Shaping an antibody against tubulin-specific chaperone A

The starting design is an antibody Fv whose loops rest against the helices of an arthropod tubulin-specific chaperone A. All structures and binding effects here are computed, not measured.

Starting design: VH: EVQLQQSGPELVKPGASVKVSCKASGYTFTDYDMYWVKQNHGESLEWIAYIFPDFGIAFYNQKFQGKATVTLDKSSSTAFMHLNSLTSEDSAVYYCARDNVFSDFWGQGTLVTVSA VL: QAVVTQESALTTSPGETVTLTCRSSTGAITDDNYANWVQEKPDHLFSGLIGVAGRRFPGVPARFSGSLTGDKAVLTITGAQTEDEAIYFCALRYELEWVFGGGTKLTVL

Target: MADPRVRQIFIKSGVVKRYAKEKISYEKEAEKEKQRLEKFRRENRDEHDIKKQEEVIQENLMMIPDCQRKLRAAYDELNDMLKNEKDLEEKDEYIKAKDVLKEAEPELA

Numbering is sequential along each chain. Antibody residues are marked heavy or light, and all others belong to the target.

Heavy D33, D54 and D99 form salt bridges with a basic patch comprising K17, R18 and K21. Nearby, heavy I57, heavy F59 and light L96 cover the nonpolar F10, I11 and V15, respectively. Light R93 pairs with E22, and heavy V101 rests on Y26.

What follows from I to Y at heavy position 57, where isoleucine touches F10? Predicted binding is about the same, so the starting design remains the running best. Tyrosine keeps F10 and reaches K96, apparently for little net benefit.

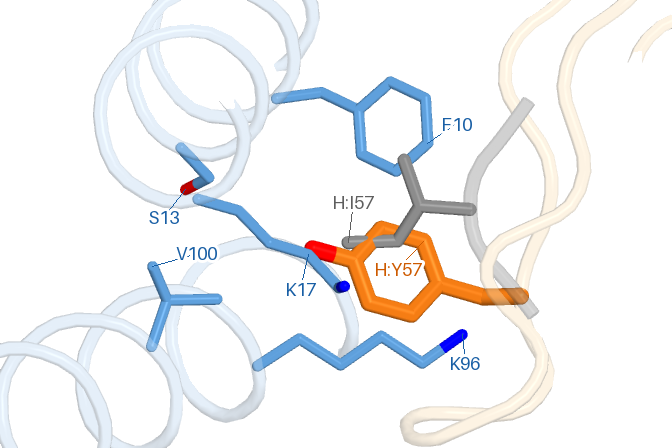
I to Y at heavy position 57 near F10 and K96, with the old side chain gray, the new one orange and target residues blue. Throughout, dashed lines are the polar contacts of just the one model drawn; the text goes by what most predictions agree on, which may be fewer bonds.

How does L to K at light position 96 fare, given that leucine lies against V15? This candidate is less likely to bind, by the model, and is dropped. No reliable pose emerges, but a charged lysine plausibly suits this nonpolar spot poorly.

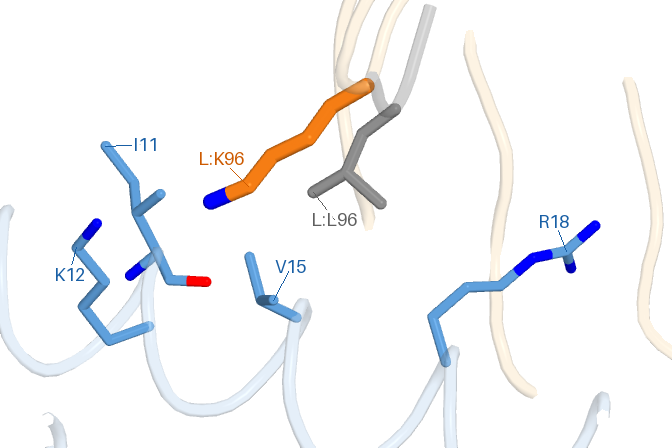
L to K at light position 96, overlaid on the earlier pose near I11 and V15.

Suppose G to D at heavy position 56, I to M at heavy 57, V to W at heavy 101 and E to Q at light 95 come together. The isoleucine touches F10 and the valine Y26, while the others lack steady contacts. What happens? The modelled interface improves, and this becomes the running best. Heavy M57 spans F10, K96 and V100, and heavy W101 lies on R18 and E22. Light Q95 meets V15, heavy D56 grazes K96, and light Y34 gains a hydrogen bond to E22. Fuller packing probably helps, though no single change can take the credit.

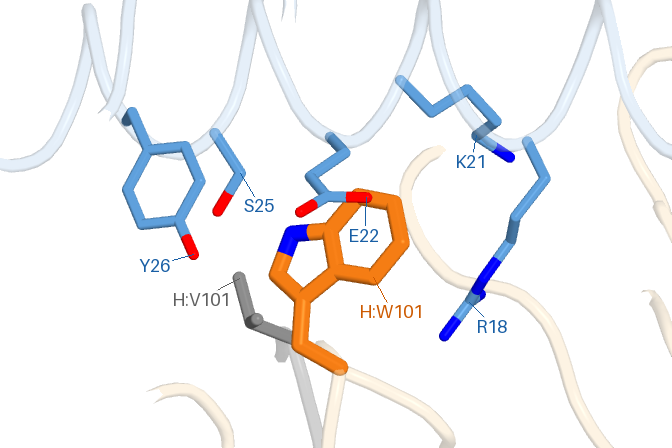
V to W at heavy position 101, with R18, E22 and Y26.

What about M to L at heavy position 57, W to V at heavy 101, R to K at light 55 and Q to G at light 95? The arginine hydrogen-bonds to N60, and the others make the contacts just described. Predicted binding is weaker, so the running best stands. Light K55 finds a salt bridge with E29, but heavy L57 keeps only F10, heavy V101 merely brushes the helix, and light G95 loses V15. The lost packing may outweigh the new charge pair.

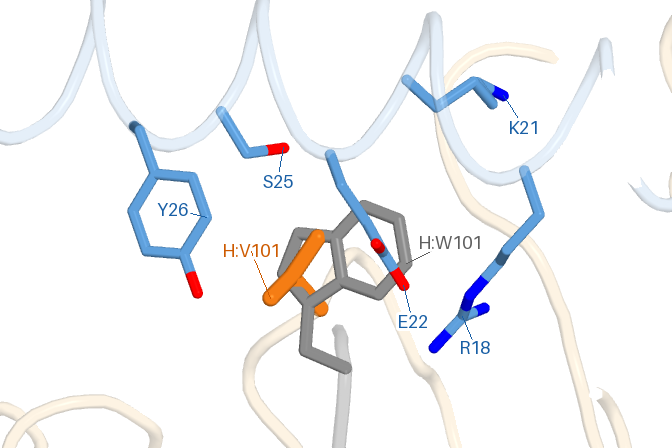
W to V at heavy position 101, with R18, E22, S25 and Y26.

Heavy Y50 hydrogen-bonds to R18, heavy D54 pairs with K17 and K21, and light V52 skims Y26. What results from Y to W at heavy position 50, D to Y at heavy 54 and V to Y at light 52? The set is predicted to destabilize the complex greatly and is discarded. Its placement is uncertain; lost salt bridges and crowding by larger rings are both possible causes.

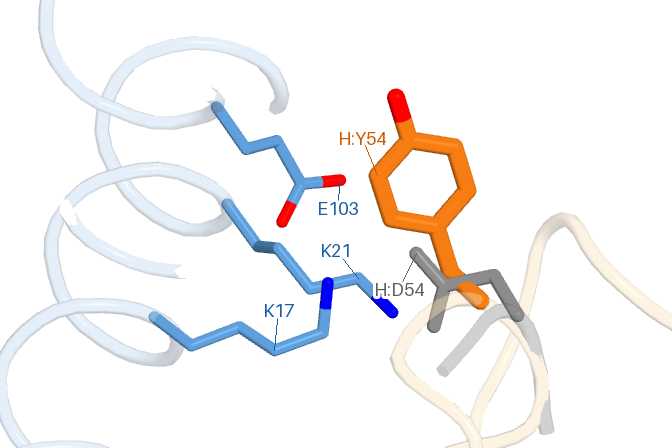
D to Y at heavy position 54, overlaid on the earlier pose near K17, K21 and E103.

Heavy D33 pairs with R18 and K21, heavy F52 covers G14 and the basic patch, heavy D99 pairs with R18, and light R55 contacts N60. How do D to F at heavy position 33, F to L at heavy 52, D to K at heavy 99 and R to K at light 55 fare? By the model, this candidate is far less likely to bind, and it is set aside. There is no dependable pose, but removing two acids and adding a lysine likely spoils the charge match.

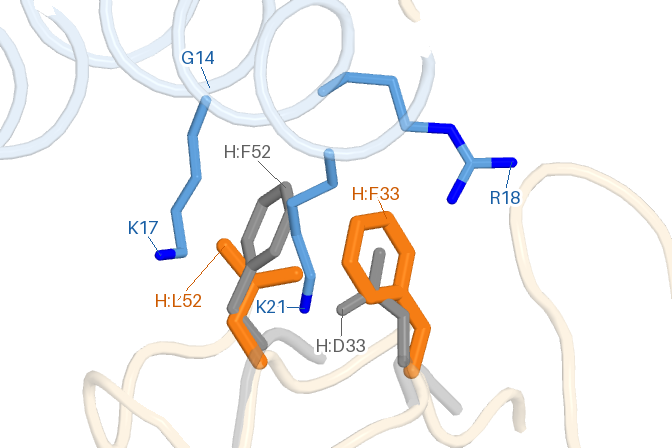
F to L at heavy position 52 and D to F at heavy 33, overlaid on the earlier pose near G14, K17, R18 and K21.

Now take Y to F at heavy position 50, R to W at light 93 and W to V at light 98. The tyrosine hydrogen-bonds to R18, the arginine pairs with E22 while lying against R18, and the tryptophan has no steady contact. What is the effect? Predicted binding is stronger, and all three changes carry forward. Heavy F50 and light W93 both rest on R18, light V98 makes no lasting contact, and light L96 gains I11. Replacing a repelling positive charge beside R18 with an aromatic face may repay the lost salt bridge, though that change is not tested alone.

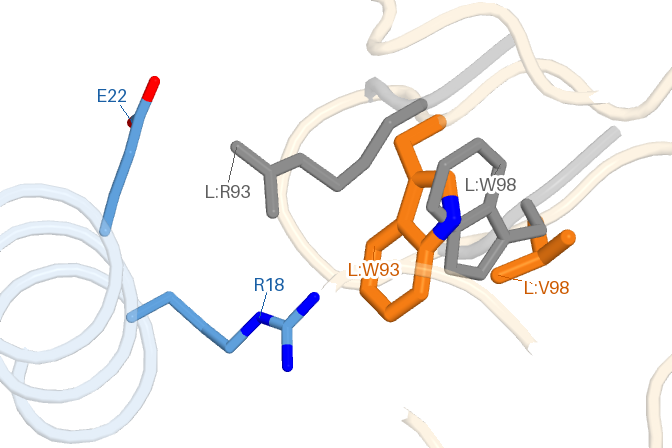
R to W at light position 93 and W to V at light 98, with R18 and E22.

What does M to Y at heavy position 57 do, where methionine touches F10, K96 and V100? The modelled interface deteriorates sharply, so methionine stays. Tyrosine keeps F10 and K96 but misses V100. Despite new light-chain contacts, heavy D56 loses a backbone hydrogen bond to K96, and light Y34 loses its packing against E22. Tyrosine earlier matched isoleucine, which also missed V100, suggesting that methionine's flexible reach is what matters.

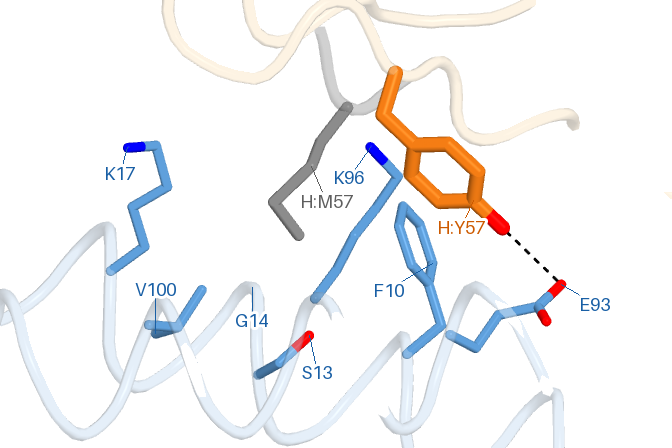
M to Y at heavy position 57, with F10, K96 and V100.

Heavy D33 and D54 pair with the basic patch, while heavy W101 covers R18, K21 and E22. What comes of D to Y at heavy position 33, D to G at heavy 54 and W to L at heavy 101? Predicted binding is much weaker, and none is kept. The model cannot settle on a pose, perhaps because two charge partners and a broad ring vanish together.

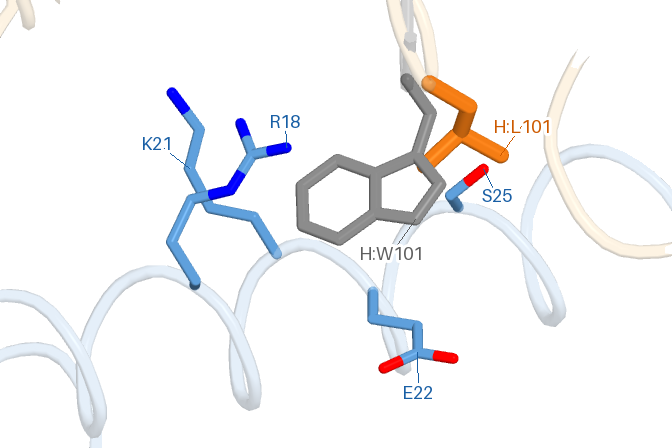
W to L at heavy position 101, overlaid on the earlier pose near R18, K21 and E22.

Heavy F50 touches R18, heavy F52 covers G14 and the basic patch, and heavy D54 pairs with K17. How does the complex respond to F to N at heavy position 50, F to L at heavy 52 and D to L at heavy 54? The changes are predicted to destabilize it severely, leaving the running best in place. The new contacts are uncertain, but the patch presumably misses both rings and the acid.

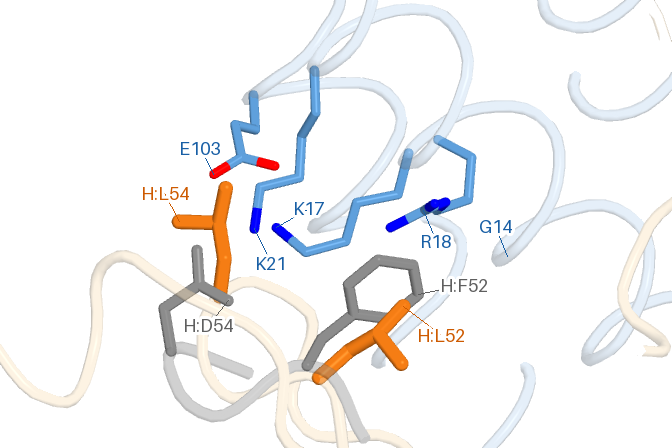
F to L at heavy position 52 and D to L at heavy 54, overlaid on the earlier pose near K17, R18 and K21.

Consider F to Y at heavy position 50, M to D at heavy 57, W to R at light 93 and Q to G at light 95. Both old rings touch R18, the methionine spans F10, K96 and V100, and the glutamine grazes V15. Where does this candidate land? It is far less likely to bind, by the model, and is dropped. No trustworthy pose results. An acid beside F10 and renewed repulsion at R18 could each contribute.

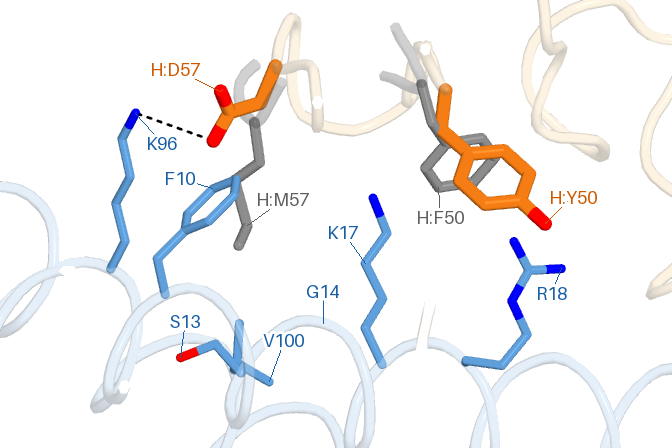
M to D at heavy position 57 and F to Y at heavy 50, with F10, R18, K96 and V100.

What happens with N to S at heavy position 100, where asparagine has no steady target contact? The change is predicted to stabilize the complex and joins the running best. Serine has no steady contact either, but heavy F102 now lies against S25, Y26 and E29. The smaller residue may let the loop settle closer to the helix.

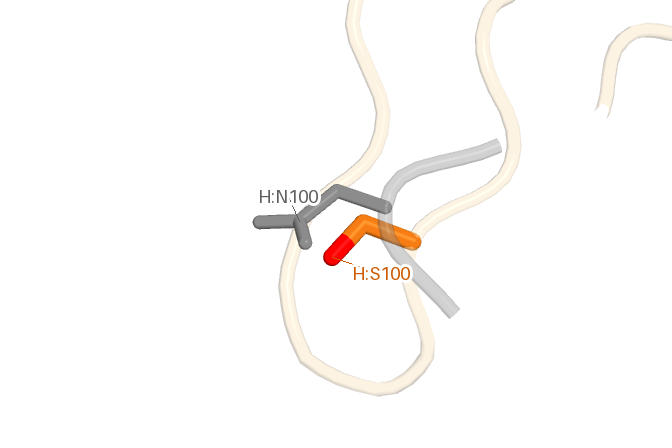
N to S at heavy position 100, with no target residue near enough to draw.

How does F to Y at heavy position 50 fare alone, with phenylalanine resting on R18? Predicted binding is weaker, so phenylalanine stays. Tyrosine adds a hydrogen bond to R18, but heavy D33 loses its salt bridge to that arginine, heavy F52 loses K21, and heavy M57 loses V100. The hydroxyl seems to disturb a network worth more than the bond it adds.

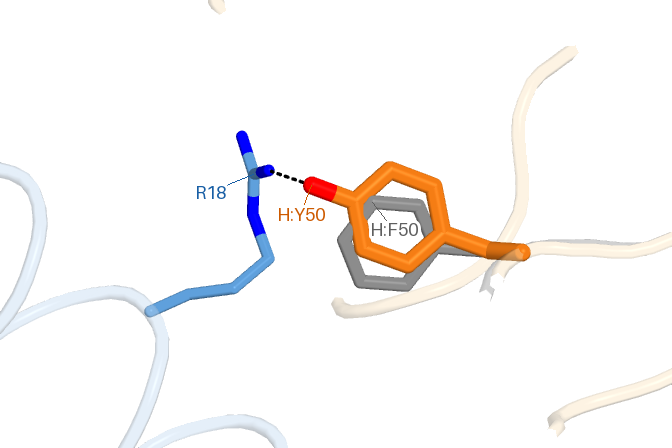
F to Y at heavy position 50, with R18.

And D to G at heavy position 99, where aspartate pairs with R18? The modelled interface deteriorates, and the aspartate is retained. Glycine makes no steady contact, heavy W101 slips off K21 and S25, and heavy D33 loses packing on K21. New polar contacts, including heavy Y35 with R18, apparently cannot make up for the lost salt bridge and packing.

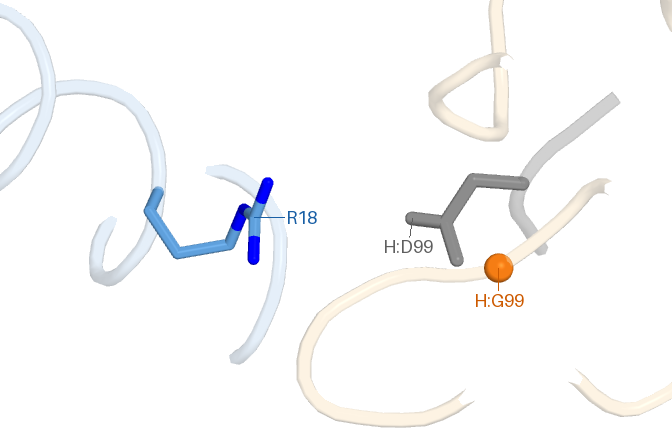
D to G at heavy position 99, with R18.

Heavy F50 touches R18, heavy M57 touches F10 and V100, and heavy W101 covers R18, K21, E22 and S25. What follows from F to Y at heavy position 50, M to D at heavy 57 and W to V at heavy 101? Predicted binding is far weaker, and the running best holds. Heavy Y50 leaves R18, heavy D57 turns to pair with K17, and heavy V101 rests on Y26. Heavy D33 and F52 also lose R18, so the new salt bridge probably comes at the expense of the interface's core.

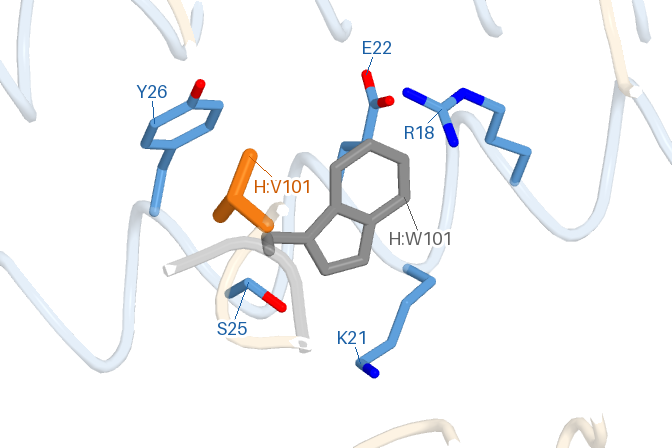
W to V at heavy position 101, with R18, K21, E22, S25 and Y26.

The best design overall is the candidate that introduces heavy S100, with far stronger predicted binding than the start and a confidently modelled interface. It also carries heavy F50, D56, M57 and W101, and light W93, Q95 and V98.

Its sequence: VH: EVQLQQSGPELVKPGASVKVSCKASGYTFTDYDMYWVKQNHGESLEWIAFIFPDFDMAFYNQKFQGKATVTLDKSSSTAFMHLNSLTSEDSAVYYCARDSWFSDFWGQGTLVTVSA VL: QAVVTQESALTTSPGETVTLTCRSSTGAITDDNYANWVQEKPDHLFSGLIGVAGRRFPGVPARFSGSLTGDKAVLTITGAQTEDEAIYFCALWYQLEVVFGGGTKLTVL

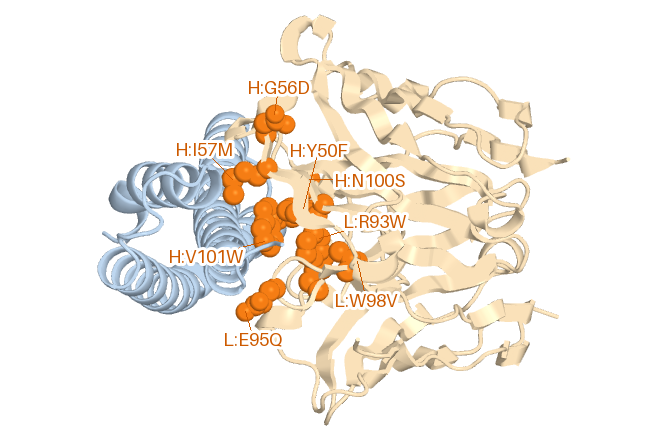
The whole final complex, with the target pale blue, the binder pale orange and side chains that differ from the start as orange spheres.

The predictions favor surrounding the target's K17, R18 and K21 with acids at heavy positions 33, 54 and 99 and aromatic rings at heavy 50, 52 and 101 and light 93. They also favor flexible methionine at heavy 57 against F10 and V100, leucine at light 96 near I11, and serine at heavy 100, which appears to help heavy F102 reach the helix. Single changes support the choices at heavy 50, 57, 99 and 100 and light 96; the rest are inferred from grouped changes. The predictions argue against removing the acids, placing positive charge beside R18, putting charges on the nonpolar patch, or using tyrosine at heavy 50 or 57.